# Recognition of Corynebacterium RepA by a nanobody

The target is the replication protein RepA from Corynebacterium.

Target sequence: MRELNKPRSMDIYIWLTVKQYWLAKNNREAYTFTWDMIAANFATSEITSTTQMRDFRRRTKEAIEEVSKVWPNSGIEANTDGVTVTRTAPSVHQKPPRPELD

Starting nanobody, numbered sequentially along its chain: QVQLQESGGGLVQAGGSLRLSCAASGRSIDDYSMGWFRQAPGKEREFVAAVLAFGRIRYNADSVKGRFTISRDNAKNTVSLQMNSLKPEDTAVYYCAAAGFGGTIEDKPDYWGQGTQVTVSS

The predicted pose of the binder on its target:
């Protein structure tokens, strides 16, 4: 099985910057990417067995821990359901706070 | 609401082959990860194989590696399990399962079929 050149931690870091921007731009507070979604989009090795799938999930959790050391409070968390990203920046498209809505 | 119905179970000699099918109804399976589980008498239900949503990743339990192949046909709304080189320890009730957007097929399927018996004789 052959892996891509980039470390998984760097891939997660880059992906997280994109998702943080997306959350802020769309005024979303959080989004959970299931493990199946993460595998379908991120798996860089050929996965053909449960051992390889569980290894992928474990390596992804370890990569998230490494990202968290470099980027404290980054809003990323691995959990049983998948990877949750919680927004850390204000929305770039949010209306002014004045009550002129509607 | 996805309803799942397995078929194709039966009695087969060791070394033989069998193809299970799972018909889904109620919704298209396009966005679902699909899987097969099995439960032998007196044992816990165990994962056998999965094909993830969009059909690009397929993987098997280590115990059936190289012998079983999962496939899906989204146009027919079916998933299949081709079982080759069958062994007596493959004897079990086989269940089709589906996991939607909030689930993970290996750990948290959302929907289950009723099961079909596979018996592999010596």
């Amino acid at each position: 099985m052959r892996e891509l050149n980039k470390p998984r931690s760097m891939d997660i870091y880059i992906w997280l910057t994109v998702k943080q921007y997306w959350l802020a731009k769309n005024n979303r507070e959080a989004y959970t990417f299931t493990w199946d979604m993460i595998a379908a989009n991120f798996a860089t090795s050929e996965i053909t067995s449960t051992t390889q799938m569980r290894d992928f999930r474990r390596r992804t959790k370890e990569a998230i821990e490494e990202v968290s050391k470099v980027w404290p409070n980054s809003g990323i968390e691995a959990n049983t359901d998948g990877v949750t990203v919680t927004r850390t920046a204000p929305s770039v498209h949010q209306k002014p706070p004045r009550p002129e809505l509607d | 609401q996805v309803q799942l119905q397995e078929s194709g179970g039966g009695l087969v000699q060791a070394g033989g082959s069998l193809r299970l099918s799972c018909a889904a109804s109620g919704r298209s399976i396009d966005d679902y990860s699909m899987g097969w589980f099995r439960q032998a008498p007196g044992k816990e239900r165990e994962f056998v194989a999965a094909v993830l949503a969009f059909g690009r990743i397929r993987y098997n339990a280590d115990s059936v590696k190289g012998r079983f192949t999962i496939s899906r046909d989204n146009a027919k709304n079916t998933v299949s399990l081709q079982m080759n080189s069958l062994k007596p320890e493959d004897t079990a009730v086989y269940y089709c399962a589906a996991a939607g957007f909030g689930g993970t097929i290996e750990d948290k399927p959302d929907y289950w079929g009723q099961g079909t018996q596979v018996t592999v004789s010596s």

All structures and shifts in binding described here are predictions, not measurements.

## 1. S33N

The first entry is S33N; relative to the starting design, predicted binding deteriorates. In the binder's CDR1, Ser33 hydrogen-bonds to target Asp36, whereas the asparagine version finds no reliable pose. Asparagine can also donate a hydrogen bond, but its greater length may fit poorly in this particular arrangement. The starting design remains the incumbent, the best so far.

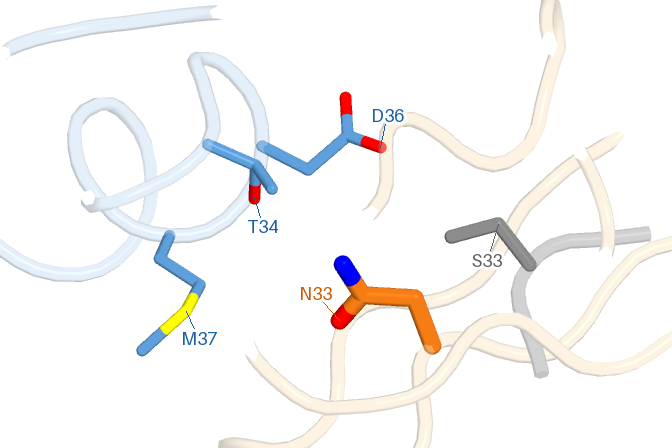
S33N beside target Thr34, Asp36 and Met37, with the old side chain gray, the new one orange and target residues blue. In every panel, a dashed line is a polar contact in that particular model; the text goes by what most predictions agree on, which may be fewer bonds.

## 2. R58Y

Consider R58Y. Relative to the incumbent, the predicted affinity for RepA is raised. Arginine and tyrosine at this CDR2 position both merely graze target Ile47 and Thr48, so the contacts do not explain the gain. The change is carried forward.

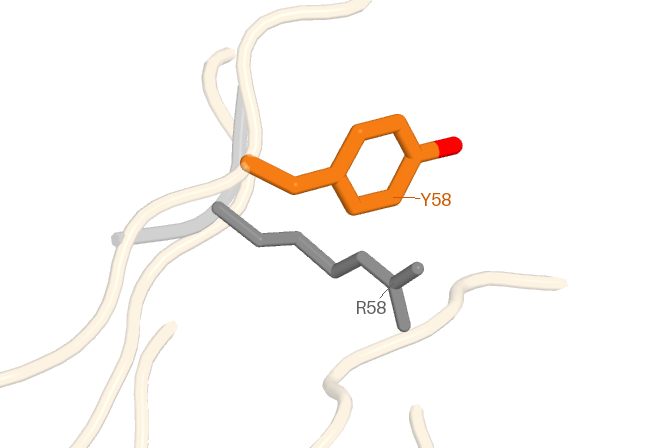
R58Y, with no target residue near enough to be drawn.

## 3. T104Y

When you put T104Y into the binder, modelled affinity falls sharply. Thr104 in CDR3 rests against target Asp36, and with tyrosine there the binder cannot be placed with confidence. The aromatic ring may need more room than this site offers. The incumbent keeps threonine.

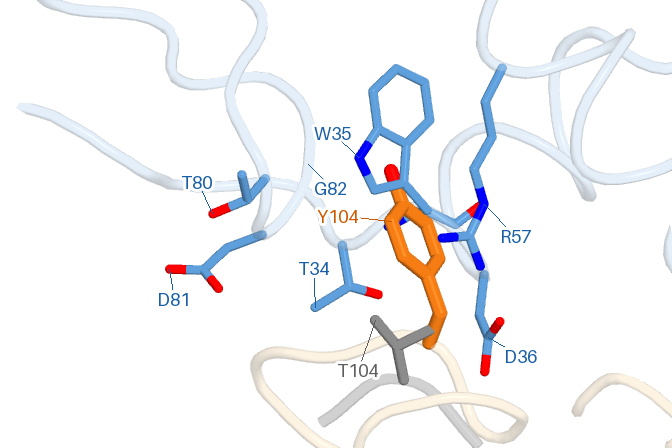
T104Y overlaid on the earlier pose, near target Trp35, Asp36, Arg57 and Thr80.

## 4. L52V, G103S and I105R

This entry combines L52V, G103S and I105R; relative to the incumbent, computed binding deteriorates greatly. All three original residues meet target Asp36. Leu52 in CDR2 packs against it, while in CDR3 Gly103 brushes it and Ile105 makes a backbone hydrogen bond to it. The new design has no dependable pose. Disturbance around the aspartate is a plausible cause, though no single change can be blamed, and none is kept.

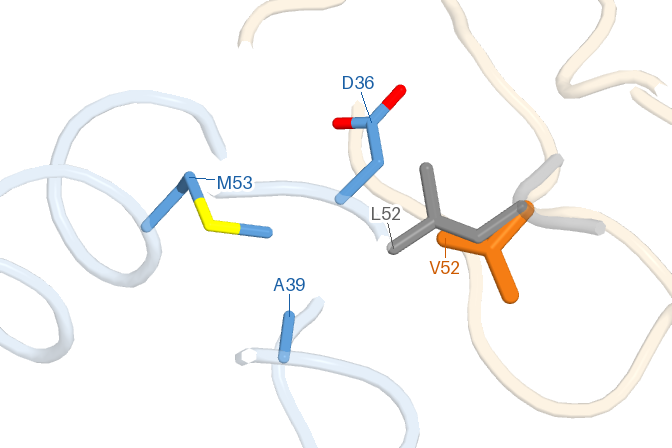
L52V overlaid on the earlier pose, near target Asp36, Ala39 and Met53.

## 5. F54I

Consider F54I. Against the incumbent, expected affinity is greatly lowered. Phe54 in CDR2 has no consistent contact with RepA, yet isoleucine in its place leaves the binding pose uncertain. No lost contact accounts for the result. The incumbent stands.

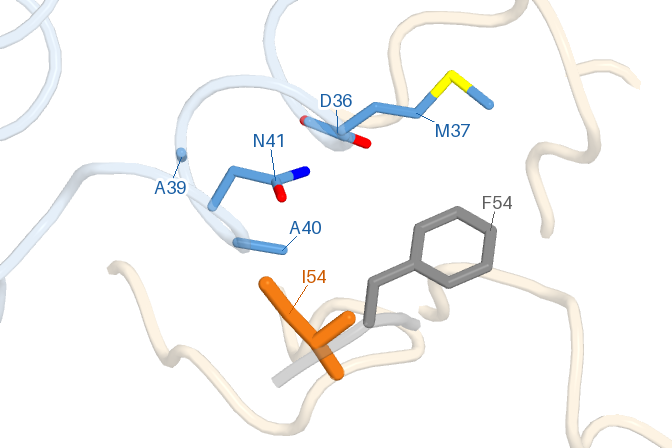
F54I overlaid on the earlier pose, near target Asp36, Met37 and Ala40.

## 6. G55S

When you put G55S into the binder, predicted affinity rises. Gly55 in CDR2 makes no lasting contact, but serine packs against Ala40 on a target helix. A small side chain probably suits this spot because it can close a gap opposite the alanine methyl group without crowding it. Ser55 joins Tyr58 in the new incumbent.

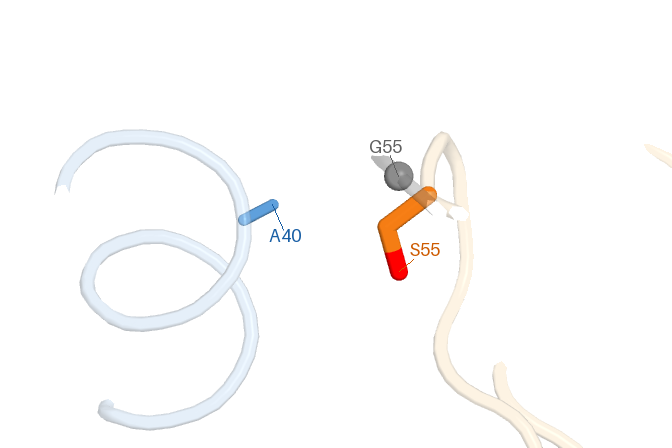
G55S beside target Ala40.

## 7. E106S

The next entry is E106S; relative to the incumbent, modelled binding deteriorates severely. Glu106 in CDR3 only skims target Met53 and Arg57 in the incumbent, although in the starting design it forms salt bridges with target Arg54 and Arg57. Serine gives no trustworthy pose. A negative charge near these arginines may matter even without close contact. Glutamate stays.

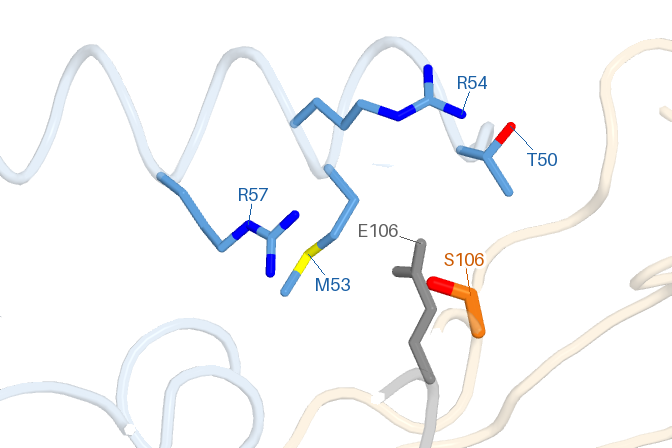
E106S beside target Thr50, Met53, Arg54 and Arg57.

## 8. E106L

Consider E106L. Relative to the incumbent, computed affinity is much lower. The glutamate's light contacts with target Met53 and Arg57 again give way to an unresolved pose. Leucine supplies bulk that serine lacks and still fails, which suggests that the missing feature in both is the carboxylate. The change is discarded.

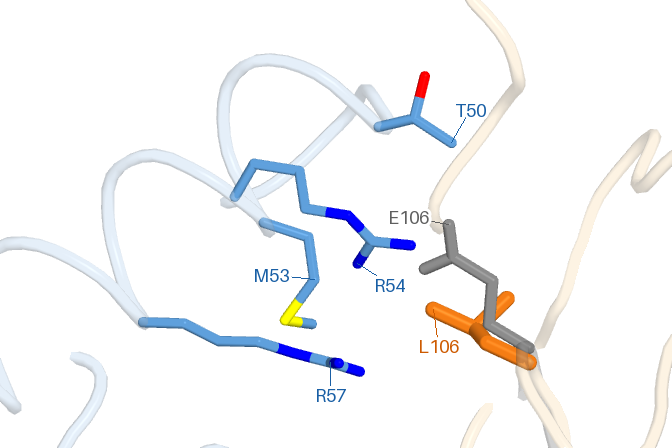
E106L overlaid on the earlier pose, near target Met53, Arg54 and Arg57.

## 9. S33N

When you put S33N into the binder that now carries Ser55 and Tyr58, predicted affinity roughly holds. Binder Ser33 now only grazes target Asp36, and asparagine does the same. In design 1 this change replaces a hydrogen-bonding residue; here there is no such bond to lose, which may explain the tolerance. The incumbent retains serine.

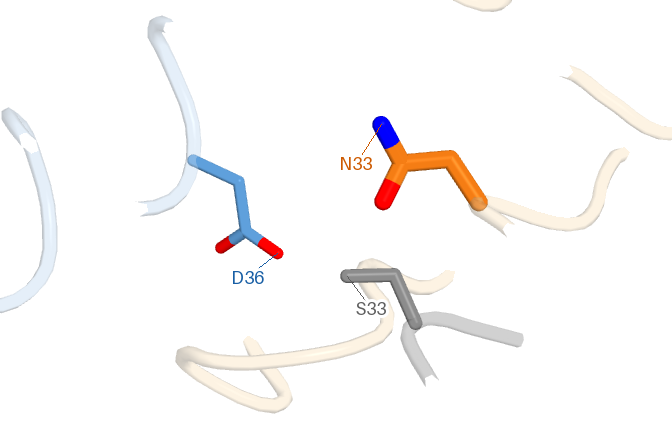
S33N beside target Asp36.

## 10. I57V

The entry here is I57V; relative to the incumbent, expected binding deteriorates steeply. Ile57 in CDR2 packs against target Ala39 and Ile47, a nonpolar pair drawn from a helix and a loop. Valine is only one carbon smaller, yet no convincing pose emerges. Isoleucine's full reach may be needed to span this patch, and it is retained.

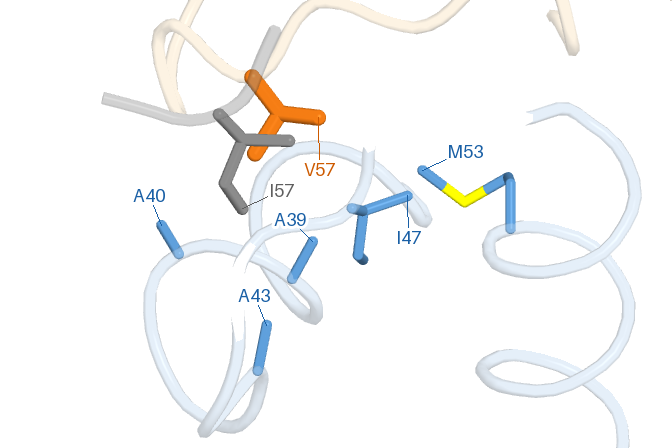
I57V beside target Ala39, Ala40, Ile47 and Met53.

## 11. Y59G

Consider Y59G. Compared with the incumbent, modelled affinity is greatly lowered. Tyr59 in CDR2 lies across target Thr48, Ser49, Thr50 and Met53, where a loop runs into a helix. With glycine the binder has no well-defined placement. Losing the ring's broad packing surface is the likely cause, perhaps compounded by a more flexible backbone. The incumbent is unchanged.

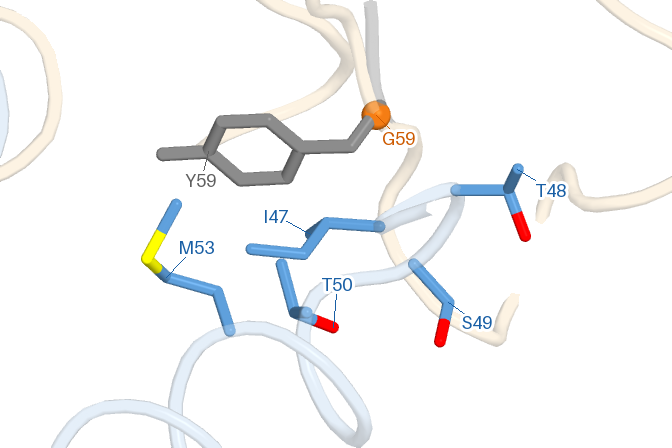
Y59G overlaid on the earlier pose, near target Thr48, Ser49, Thr50 and Met53.

## 12. Y59R

When you put Y59R into the binder, computed affinity falls far below the incumbent's. The tyrosine's packing on the same stretch of RepA is replaced by an uncertain pose, so size alone seems insufficient. Arginine is flexible where the ring is rigid, and it may bring positive charge too near target Arg54 and Arg57. Tyrosine stays.

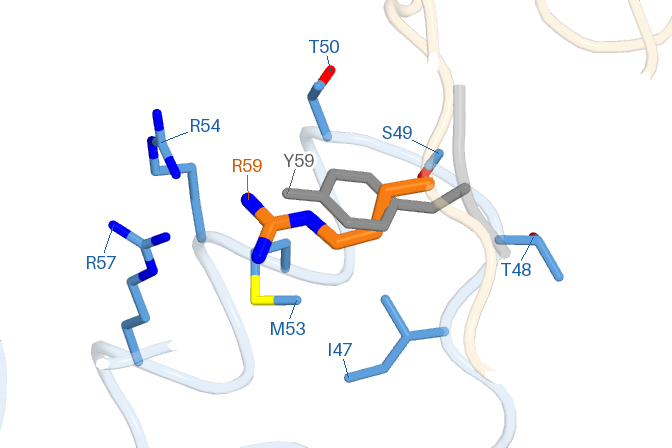
Y59R overlaid on the earlier pose, near target Thr50, Met53, Arg54 and Arg57.

## 13. A53G, Y59F and G102R

This entry joins A53G, Y59F and G102R; relative to the incumbent, predicted binding deteriorates greatly. Beforehand, Ala53 in CDR2 has no persistent contact, binder Tyr59 covers its usual patch, and Gly102 in CDR3 brushes target Thr34. Afterward there is no reliable pose. Phenylalanine keeps the ring and loses the hydroxyl, but the accompanying changes prevent any verdict on that group. All three are dropped.

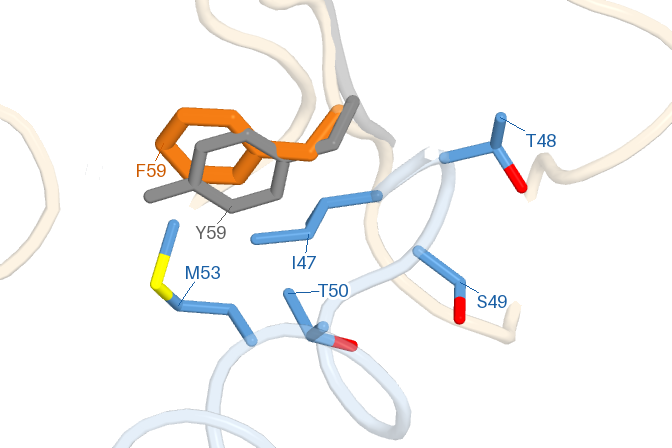
Y59F overlaid on the earlier pose, near target Thr48, Ser49, Thr50 and Met53.

## 14. I57T

Consider I57T. Relative to the incumbent, expected affinity is sharply lowered. Threonine keeps the packing against target Ile47 but loses that against Ala39. Binder Phe54 newly rests on target Asp36, evidently without making up the loss. Like valine, threonine is shorter than isoleucine, which again points to reach; its hydroxyl may also suit the nonpolar patch poorly. The incumbent keeps Ile57.

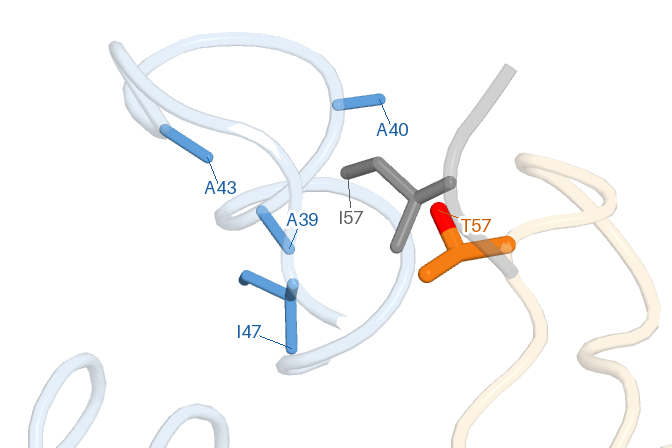
I57T beside target Ala39, Ala40, Ala43 and Ile47.

## 15. L52N, Y59S and I105T

When you put L52N, Y59S and I105T into the binder, modelled affinity falls steeply. The incumbent's Leu52 packs against target Asp36 and its Tyr59 against target Thr48 to Thr50 and Met53, while its Ile105 no longer holds a steady contact. The altered binder cannot be placed reliably. Loss of the ring would agree with designs 11 and 12, but its share is not isolated here. None of the changes is kept.

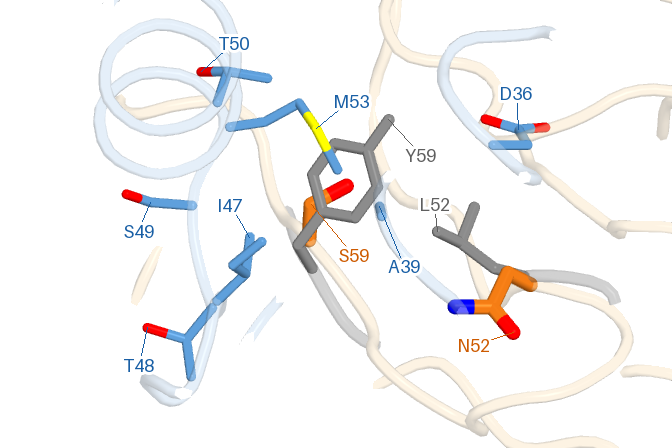
Y59S and L52N overlaid on the earlier pose, near target Asp36, Ala39, Thr50 and Met53.

## 16. K108Q

The next entry is K108Q; relative to the incumbent, computed binding deteriorates. Lys108 in CDR3 forms a salt bridge with target Asp81, whereas glutamine makes only glancing contact with target Thr80 and Asp81. A neutral amide apparently cannot replace the attraction between opposite charges. Lysine is retained.

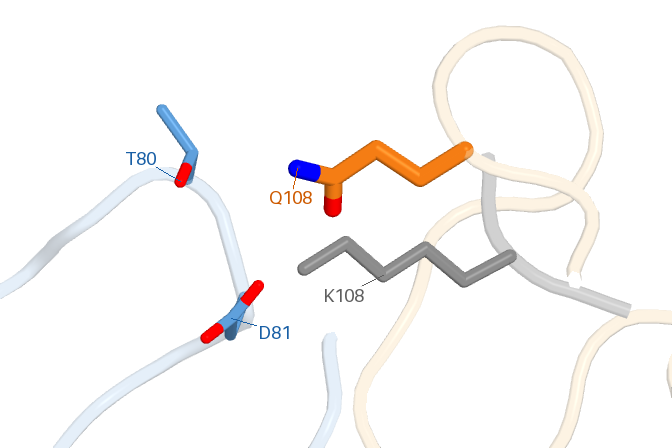
K108Q beside target Thr80 and Asp81.

## 17. I57V, Y58I and T104K

Consider I57V, Y58I and T104K together. Against the incumbent, predicted affinity is greatly lowered. Before the changes, binder Ile57 packs against target Ala39 and Ile47, binder Tyr58 grazes target Ile47 and Thr48, and binder Thr104 grazes target Trp35 and Arg57. After them, the pose is unresolved. I57V alone is very costly in design 10 and could suffice here, so little can be inferred about the other two. The incumbent stands.

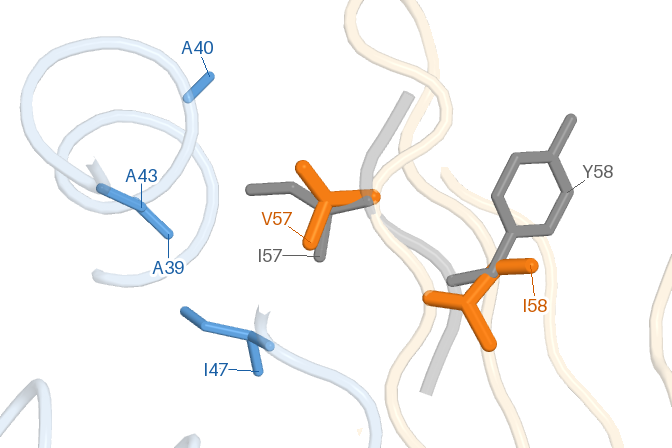
I57V and Y58I overlaid on the earlier pose, near target Ala39, Ala40, Ala43 and Ile47.

## 18. F54V

When you put F54V into the binder, expected affinity rises. Phe54 in CDR2 only brushes target Ala40, but valine packs against target Asp36 and makes a backbone hydrogen bond to it. Binder Ile57 also gains packing against target Met53. The compact side chain may let CDR2 settle closer to RepA, and this design becomes the incumbent.

The similar isoleucine fares very badly in design 5. Its extra carbon may be responsible, but that design also lacks Ser55, so size and context cannot be separated.

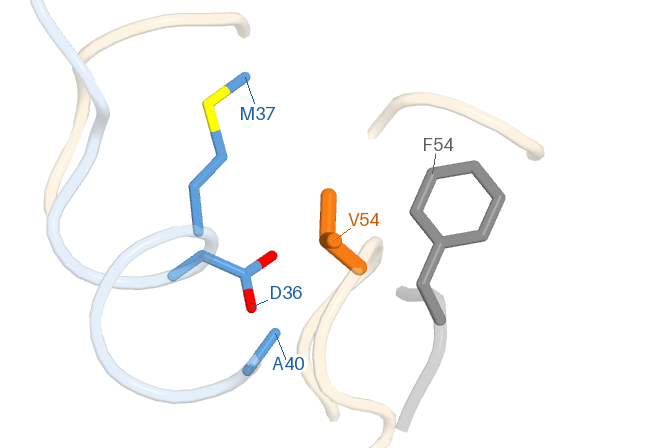
F54V beside target Asp36, Met37 and Ala40.

## 19. Y58R, G102F and T104N

This entry combines Y58R, G102F and T104N; relative to the incumbent, modelled binding improves. In CDR3, Gly102 skims target Thr34 and Asp81, whereas phenylalanine packs against target Met37. Binder Thr104 lightly touches target Trp35, Arg57 and Thr80, and asparagine keeps only the last of these contacts. Binder position 58 returns to arginine, still just grazing target Ile47 and Thr48. In the framework, Asp62 gains hydrogen bonds to target Thr50 and to the backbone of target Thr51.

An aromatic ring against methionine is generally a favorable pairing and may contribute, but no change can take the credit alone. All three are carried forward.

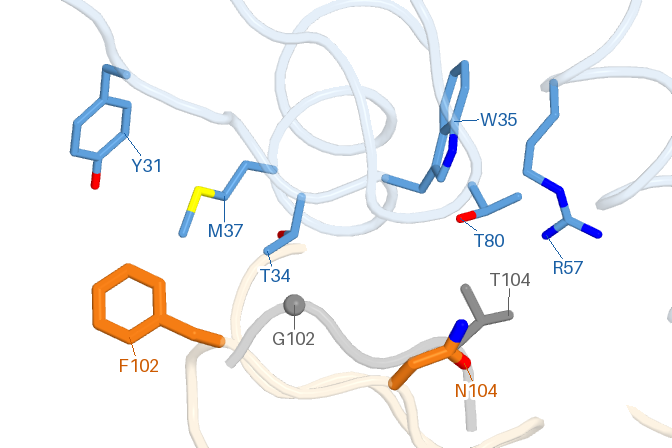
G102F and T104N beside target Tyr31, Thr34, Trp35, Met37, Arg57 and Thr80.

## What RepA asks of a binder

Design 19 is the best overall and is predicted to bind far better than the starting nanobody. Its net changes are F54V, G55S, G102F and T104N.

Final sequence: QVQLQESGGGLVQAGGSLRLSCAASGRSIDDYSMGWFRQAPGKEREFVAAVLAVSRIRYNADSVKGRFTISRDNAKNTVSLQMNSLKPEDTAVYYCAAAGFFGNIEDKPDYWGQGTQVTVSS

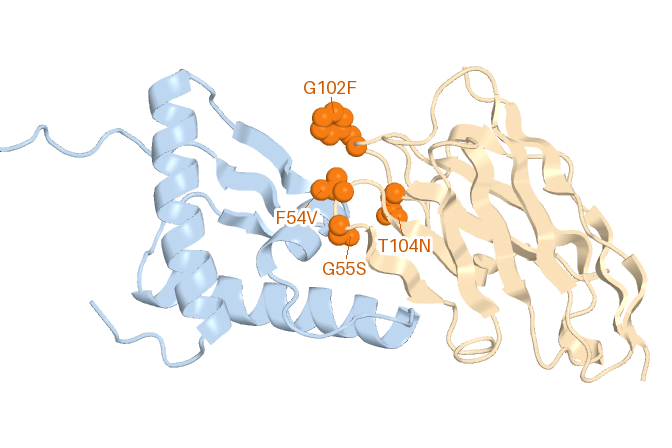
The whole final complex, with RepA pale blue, the binder pale orange and side chains that differ from the start as orange spheres.

The predictions favor a CDR2 fitted closely to the target helix bearing Asp36, Met37 and Ala40. Binder Leu52 packs against the aspartate, and binder Ala53, Val54 and Ser55 make backbone hydrogen bonds to it. Compact valine suits position 54, while serine at 55 adds a side-chain hydrogen bond to the aspartate and packs against target Ala40. Further along CDR2, the preference is for a full-length nonpolar isoleucine at 57, against target Ile47, and a broad tyrosine ring at 59, across target Thr48 to Thr50 and Met53.

In CDR3, the favored design sets aromatic Phe101 and Phe102 against target Met37 and acidic Glu106 opposite target Arg57. Lysine is preferred to glutamine at binder position 108, although its salt bridge is not among the final contacts. Framework residues Phe47, Asn60, Asp62 and Lys65 add packing and hydrogen bonds along target Thr48 to Thr51, but no design tests them.

The predictions disfavor shortening the binder's Ile57, removing the ring at 59, neutralizing 106 or 108, and placing tyrosine at 104. They also advise against treating similar side chains as interchangeable, or assuming that a change has the same effect once the rest of the binder has been altered.